The starting design is a 77-residue minibinder set against the C-terminal domain of a coenzyme F420 hydrogenase/dehydrogenase beta subunit from Bacteroides thetaiotaomicron.

Target sequence: MIKIKKSEDCCGCSACLSICNHNAIVFKEDVEGFKYPMIEEGKCINCGLCEMACPILYRKVKDIRPTPKAYFAARHKNIVTLRNSSSGGAFTAIAGSVIELGGVVCGVEYDNDGVVRHSFSETMEGIRSFMGSKYVQSEIQGVYNQIKTYLKSDRWVLFTGSPCQVEGLKLFLRKPYENLLTVDLVCHAVPSPLIYKQYINMCSTKLGQKVMSINMRYKQTYGWSHRFSYCFYFENGQKAVDPVWVVNWGKIFFFSNDKSSFLSLL

Starting binder: MTPIELVRRILSGKMLVVPVLPSDDDDDDDDDKVLRALLVSDSDVTPIPPDADDDDIVIIQVTQSPDGSITIRLIPP

Modelled complex:
């Protein structure tokens, strides 16, 4: 039986929920908006699968950390792809190659309500929304089961996520698949989901339009390594770059309130 | 096609790459030999221009889990 006493002890990957054959696990929000598992004891048969699938608990018993084998400094050959990317165009290169094999890409996007979630695409057009950094913990419930379905039908699958989400996927699958490619990202601190929603709502009020998403590393304004713009994307498809007051509040709001955000980085 | 073969195809086909310096370790680990062979093909490697912006470069780390599976780690500048 999985026993998570503090939300900071959970990365939110949902592996425990996905592996439970008795639907005994639900995710509840803490006061900061982070989700973590709760057991419905009437349904639990105490089989222990959820503990073996949890990357946080399992790594206390066995070393599951990946070992570095090779390093490359790289960038995409295509300059347009490079300019639209946060990671030297590597995600687009990897995703494009998987799509060329008839595979499926699982990446992170904003939905119509501004929630960050894992989604699937089989097309280059569909992965455009997966490009760029998302600074919020993604909704991932049900994703691992869908990945397993694709893998068993012999389709290539690309999964992108945090290191813990990749570890959780591997523990959920319980065996390696030769048609699975996993990509993880090492990022800076990530704010709580509640703080992010409050900031979006405040920005929407101040700007007079519903903000759907924010790109905090918008390169097109300044174009150099140590200075990024904030680009706000509105429901009506318009955008605003560096609104006068928002940049200062964004820095204060995100960097001074991110005590728990390291749970989703690694 | 294996995950390692796919990674080689991506790096040689879509990316400009600075060659990875070999480890000073003389160990003949077969897994290390396979990963190093991904870049040993000189015809497949195009160096990054020396005037490239550092923001345009990503560190790609190929990692292997204890179960033998491969993960690509992207480390932004």
């Amino acid at each position: 039986m999985i026993k998570i006493k503090k939300s900071e002890d959970c990365c939110g990957c949902s592996a425990c929920l996905s592996i439970c054959n008795h639907n005994a696990i639900v995710f509840k929000e803490d006061v900061e908006g982070f989700k973590y598992p709760m057991i419905e004891e009437g349904k639990c048969i105490n089989c222990g699968l959820c503990e073996m699938a949890c990357p946080i608990l399992y790594r206390k018993v066995k070393d599951i950390r990946p070992t570095p084998k090779a390093y490359f400094a790289a960038r995409h050959k295509n300059i347009v792809t490079l300019r639209n990317s946060s990671s030297g165009g590597a995600f687009t290169a990897i995703a494009g190659s998987v799509i060329e094999l008839g595979g499926v890409v699982c990446g992170v996007e904003y939905d119509n309500d501004g929630v960050v979630r894992h989604s699937f695409s089989e097309t280059m057009e569909g992965i455009r929304s997966f490009m760029g950094s998302k600074y919020v913990q993604s909704e991932i419930q049900g994703v691992y089961n869908q990945i397993k379905t694709y893998l068993k039908s012999d389709r290539w699958v690309l999964f992108t996520g945090s290191p813990c989400q990749v570890e959780g996927l591997k523990l959920f699958l319980r065996k390696p698949y030769e048609n699975l490619l996993t990509v993880d990202l090492v990022c800076h601190a990530v704010p709580s989901p509640l703080i992010y929603k409050q900031y979006i709502n405040m920005c929407s009020t101040k700007l007079g339009q519903k903000v759907m998403s924010i790109n905090m590393r918008y390169k097109q304004t300044y174009g150099w390594s140590h200075r990024f713009s904030y680009c706000f994307y509105f429901e009506n498809g318009q955008k605003a770059v560096d609104p006068v007051w928002v940049v200062n509040w964004g820095k204060i709001f995100f960097f001074s309130n991110d005590k728990s955000s390291f749970l989703s980085l690694l | 096609m294996t995950p390692i073969e796919l990674v080689r195809r991506i790096l040689s086909g879509k990316m400009l790459v600075v060659p990875v310096l070999p480890s000073d370790d003389d160990d003949d680990d077969d897994d290390d030999k396979v990963l190093r062979a991904l870049l040993v093909s000189d015809s497949d490697v195009t160096p990054i221009p020396p005037d490239a912006d550092d923001d345009d470069i990503v560190i790609i780390q190929v990692t292997q889990s204890p179960d033998g599976s491969i993960t690509i780690r992207l480390i932004p500048p």

The binder's first two strands form backbone hydrogen bonds along target residues Lys69 to Arg75, and its third pairs with target residues Thr182 to Val186. Its first helix lies against the target helix bearing Ala93 and Ser97, while its second reaches the target's Lys69 and Phe72.

All structures and binding effects here are predicted by computation, not measured. Every replacement is in the binder, and each design is compared with the baseline, the best design so far.

## Design 1: R73N

Binder Arg73, in the third strand, forms a salt bridge with target Asp184 and touches Val186. R73N is computed to be neutral and is not kept. Asparagine hydrogen-bonds to the same aspartate, which may compensate for the lost charge pair.

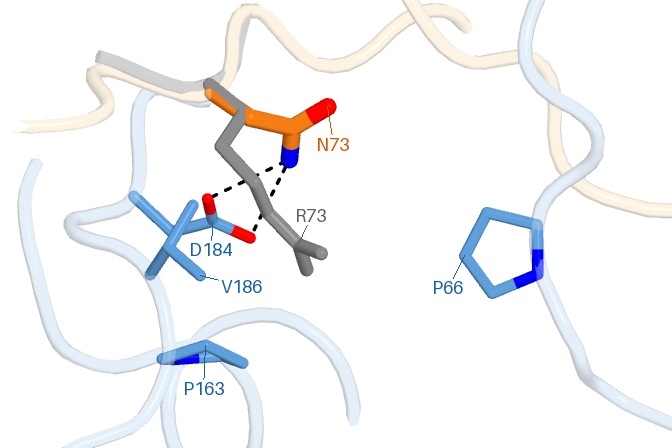
R73N near target Asp184 and Val186, with the old side chain gray, the new one orange and target residues blue. In every panel, a dashed line is a polar contact in that particular model; the description keeps to bonds found in a majority of the models.

## Design 2: M15R and D53L

Binder Met15, in the first strand, nestles among target Ala74, Arg75, His76, Gly89, Ala90 and Ala93. Asp53, in a binder loop, only grazes target Trp224 and Ser225. The pair underperforms in silico and is dropped. Arginine gains a salt bridge to target Glu100 but leaves much of methionine's niche, while leucine finds no lasting partner. Lost packing may contribute, though neither replacement is tested alone.

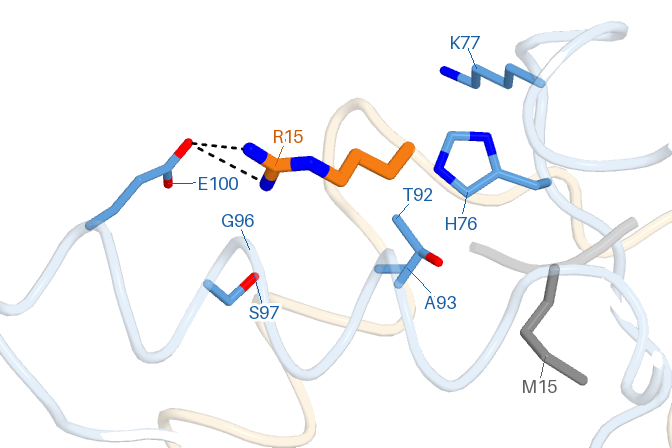
M15R near target His76, Ala93 and Glu100, with the old binder overlaid on the new pose.

## Design 3: L16V and S65I

In the binder's first strand, Leu16 touches target Arg75 and Lys77; in its second, Ser65 hydrogen-bonds to target Lys170. The design ties in silico, so the baseline stays. Valine keeps the backbone bond to target Arg75, and isoleucine trades serine's bond for contact with target Thr67. Preserved pairing at position 16 may explain the tolerance.

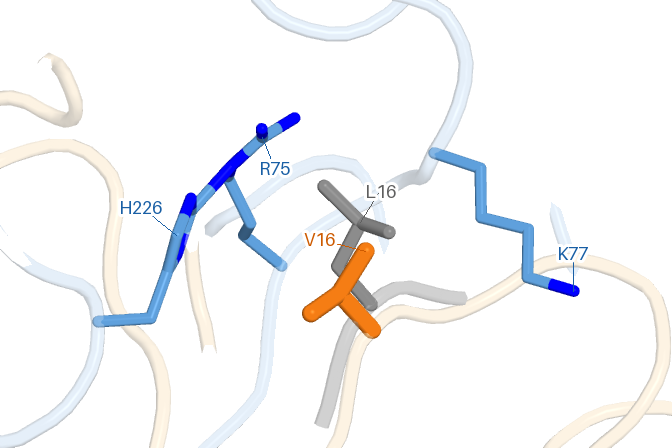
L16V beside target Arg75 and Lys77, with the old binder overlaid on the new pose.

## Design 4: L16F and I48E

Binder Leu16 lies against target Arg75 and Lys77, and binder Ile48 reaches from a loop to target Ala74. Together the replacements are computed to be neutral, and neither is retained. Phenylalanine preserves leucine's contacts, while glutamate forms a salt bridge with target Arg75. The binder's first helix loses contact with target Leu101 and Trp156, possibly offsetting any gain.

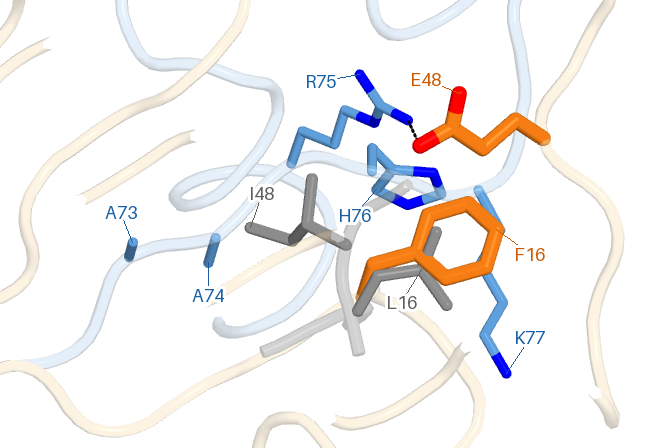
L16F and I48E around target Ala74, Arg75 and Lys77.

## Design 5: V17M

Val17, in the binder's first strand, rests against target Phe72. V17M makes little computed difference and is set aside. The longer side chain also reaches target Ala74, but first-helix contacts shift away from target Leu101 and Trp156, so gains and losses may cancel.

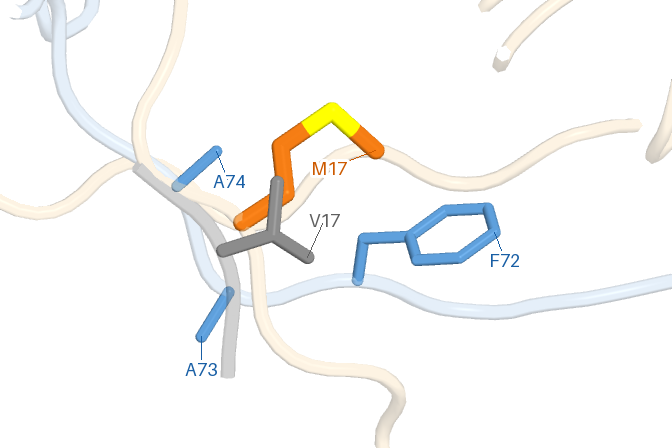
V17M beside target Phe72 and Ala74.

## Design 6: I48Q

This replacement puts a polar amide at binder Ile48, the loop residue touching target Ala74. In silico it matches the baseline, which stands. Glutamine makes no persistent target contact, suggesting that the original one contributes little.

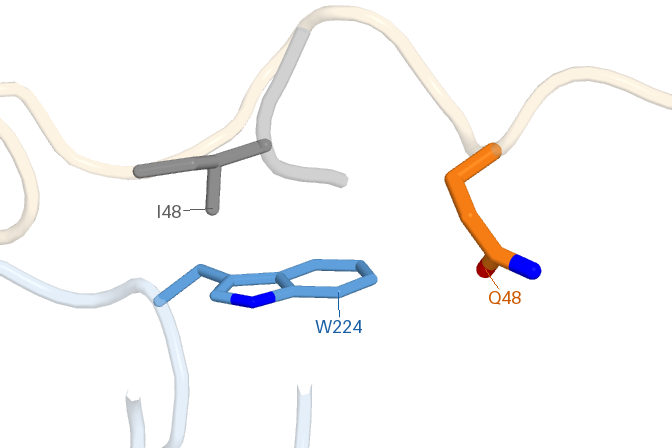
I48Q with target Trp224, the old binder superimposed on the new pose.

## Design 7: L11N

Leu11, in the binder's first helix, leans on target Phe72. L11N is computed to be unfavorable and is rejected. Asparagine loses that contact, with no other contact changes. An aromatic ring suits a nonpolar neighbor, so lost hydrophobic packing is the likely cause, although asparagine is also a poorer helix former.

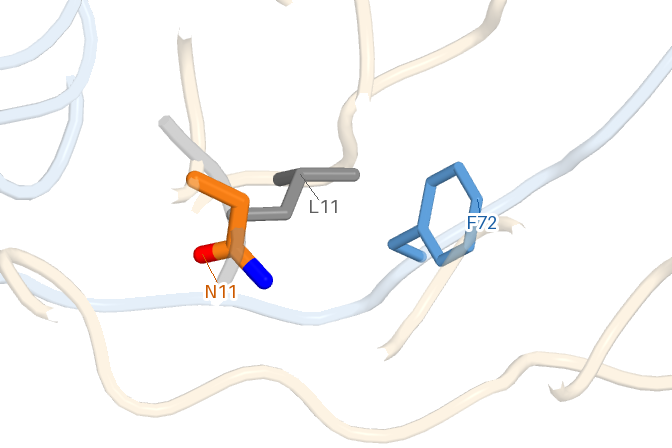
L11N near target Phe72.

## Design 8: M15D and P66R

Binder Met15 sits between the target's Ala74 strand and Ala93 helix, and Pro66, in a binder loop, touches target Ile64. The computed effect is neutral, leaving the baseline unchanged. Aspartate retains contact with target His76 and Ala93. Arginine hydrogen-bonds to the target backbone at Arg65 and Pro66, despite the nearby positive charge. Methionine's packing thus seems dispensable or compensated here, so its loss alone may not explain design 2.

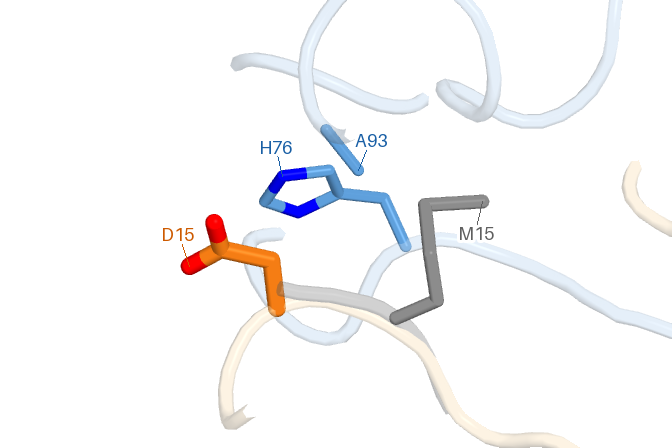
M15D near target His76 and Ala93, with the old binder overlaid on the new pose.

## Design 9: I10Y

Ile10, in the binder's first helix, meets target Ala93, Ile94 and Ser97. I10Y performs like the baseline in silico and is not adopted. Tyrosine contacts target Ser97, Val98 and Leu181, while the start of the binder helix moves from target Trp156 toward Phe72. The ring appears to be accommodated by rearrangement, without net benefit.

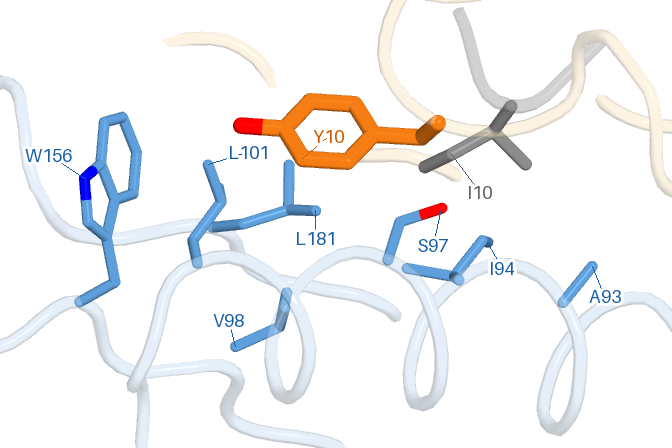
I10Y among target Ser97, Val98 and Leu181.

## Design 10: D32E

Asp32, in the binder's second helix, forms a salt bridge with target Lys69. Lengthening it to glutamate is computed to be neutral, and aspartate stays. The bridge disappears, which suggests it matters little, as is common for charge pairs competing with water.

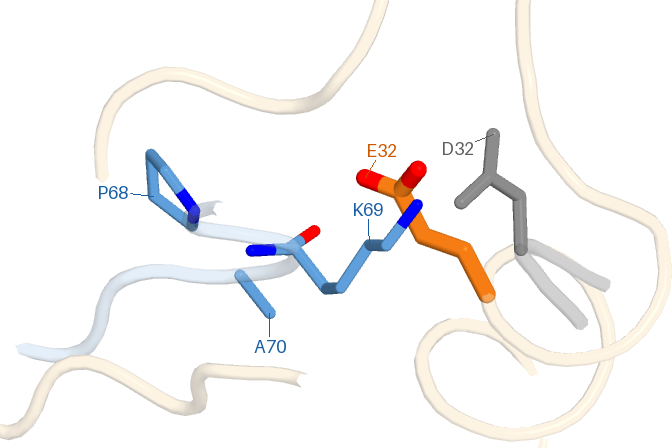
D32E near target Lys69.

## Design 11: L39M and P66K

Binder Leu39, in the second helix, touches target Phe72, and binder Pro66 meets target Ile64. The pair comes out level in silico and is not carried forward. Methionine has no stable target contact, while lysine forms a salt bridge with target Asp63. These effects may balance, or both may be small.

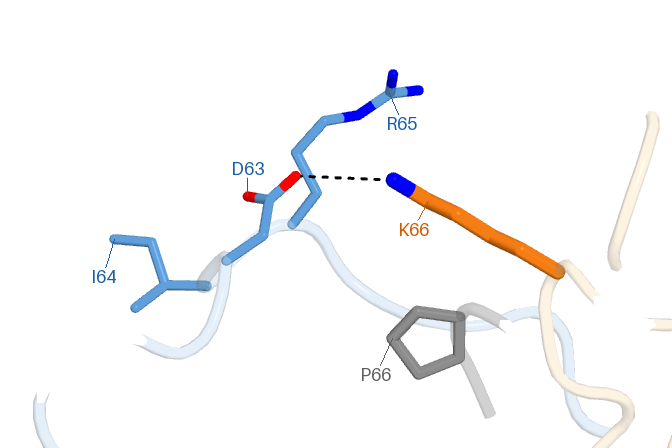
P66K beside target Asp63, Ile64 and Arg65.

## Design 12: K14R and P49R

Lys14, ending the binder's first helix, touches target Ala93 and Ser97 and pairs with the charge of Glu100. Pro49, in a binder loop, just brushes target Arg75. This design underperforms in silico and is discarded. Binder Arg14 keeps the salt bridge and adds hydrogen bonds to target His76 and Ser97, while binder Arg49 finds no steady partner. These contacts do not explain the decline; losing proline's rigidity is one possibility.

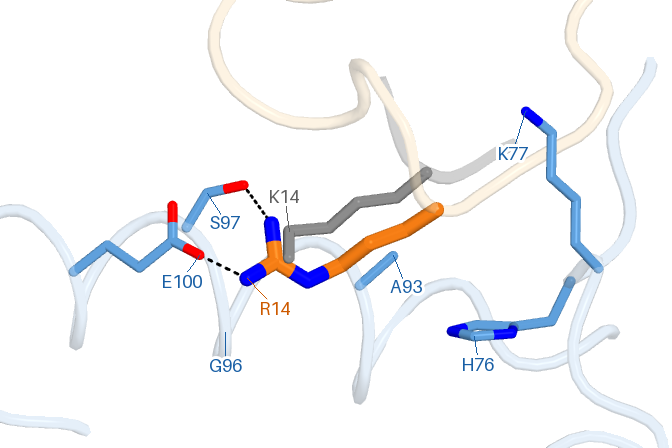
K14R near target His76, Ser97 and Glu100.

## Design 13: K14H and R73I

Binder Lys14 and Arg73 form salt bridges with target Glu100 and Asp184, respectively. Replacing both is computed to be neutral, and the baseline holds. Histidine lies against target His76 and Ala93, and isoleucine still touches target Asp184. Neither bridge seems essential, though a new one between binder Asp31 and target Lys69 may compensate.

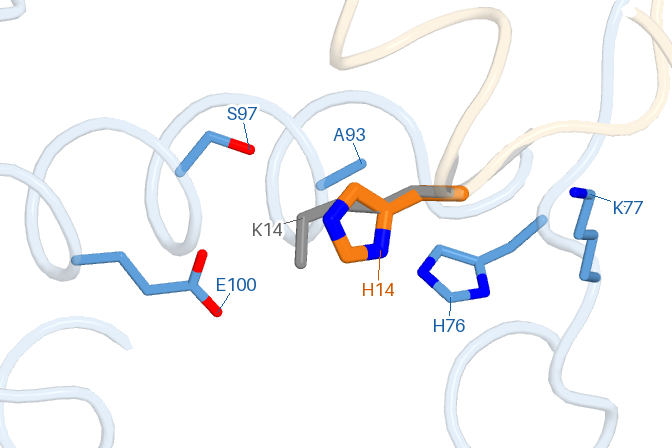
K14H near target His76, Ala93 and Glu100.

## Design 14: P3L

Pro3, early in the binder's first helix, contacts target Trp156 and Glu178. P3L outperforms the baseline in silico and is carried forward. Leucine keeps both partners and also reaches target Leu181. Its larger nonpolar side chain probably fills this hydrophobic patch more fully, although contacts elsewhere shift too.

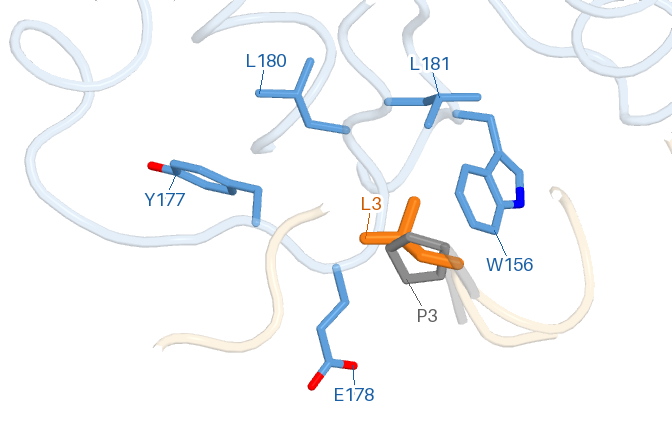
P3L among target Trp156, Glu178 and Leu181.

## Design 15: L16E and Q64R

In the P3L baseline, binder Leu16 touches target Lys77 and shares a backbone hydrogen bond with Arg75. Gln64, in the binder's second strand, has a backbone bond to target Pro68. The combination is computed to be favorable and becomes the baseline. Both backbone bonds persist, and glutamate adds a salt bridge to target Arg75, which binder Pro49 and Ala52 now also contact. Charge pairing is a plausible reason, but the replacements are not separated, and a bridge to the same arginine brings no net gain in design 4.

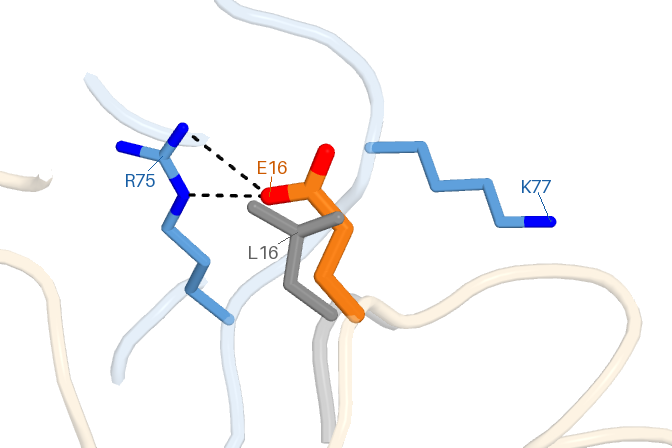
L16E beside target Arg75 and Lys77.

## Design 16: L35M and L74I

Leu35, in the binder's second helix, covers target Pro68, Lys69 and Ala70. Leu74, in its third strand, sits among target Ala90, Val183 and Leu185. Computed to be unfavorable, the pair is not kept. Methionine shifts toward target Phe72, leaving Pro68 and Lys69, while isoleucine keeps leucine's partners and adds target Phe91. A disturbed second helix or a poorer fit of the beta-branched isoleucine could be responsible.

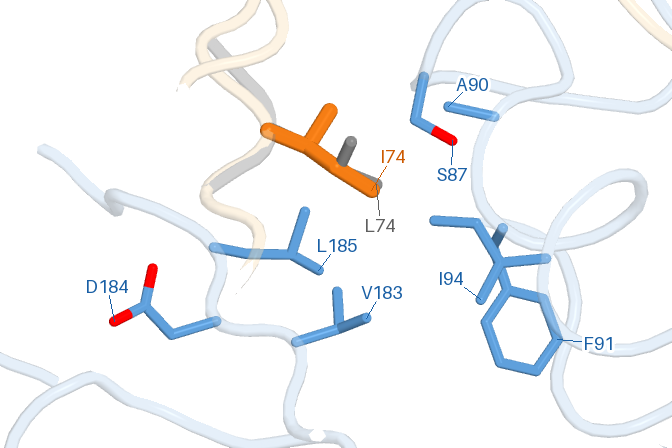
L74I among target Ala90, Phe91, Val183 and Leu185.

## What the predictions favor

The best design overall is design 15, carrying P3L, L16E and Q64R. It outperforms the start in silico by a large margin, and its interface is confidently predicted.

Final binder: MTLIELVRRILSGKMEVVPVLPSDDDDDDDDDKVLRALLVSDSDVTPIPPDADDDDIVIIQVTRSPDGSITIRLIPP

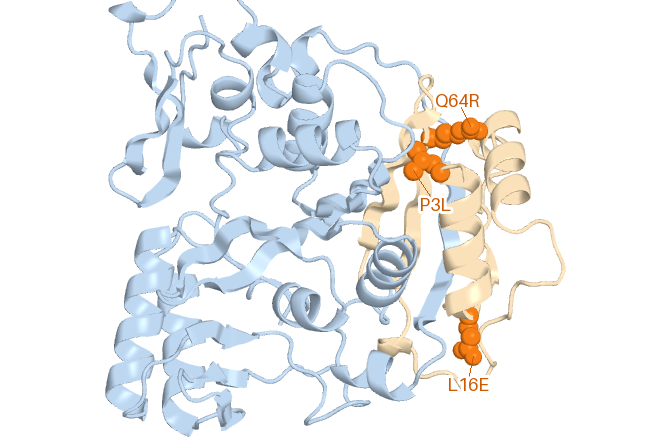
The final complex, with the target pale blue, the binder pale orange and the P3L, L16E and Q64R side chains as orange spheres.

The predictions favor a binder that pairs with the target's strands: binder positions 16, 18, 20, 58, 60, 62 and 64 along target Pro68 to Arg75, and positions 72 and 74 along target Thr182 to Asp184. Around this framework they favor nonpolar side chains, most clearly leucine at binder position 3 against target Trp156 and Leu181, and at position 11 against target Phe72. Glutamate at binder position 16, facing target Arg75, is favored in combination with arginine at 64.

Binder positions 10, 17, 32, 48 and 73 tolerate the alternatives tried, and an added salt bridge does not reliably improve predicted binding. The predictions argue against asparagine at position 11 and against the pairs M15R with D53L, K14R with P49R, and L35M with L74I.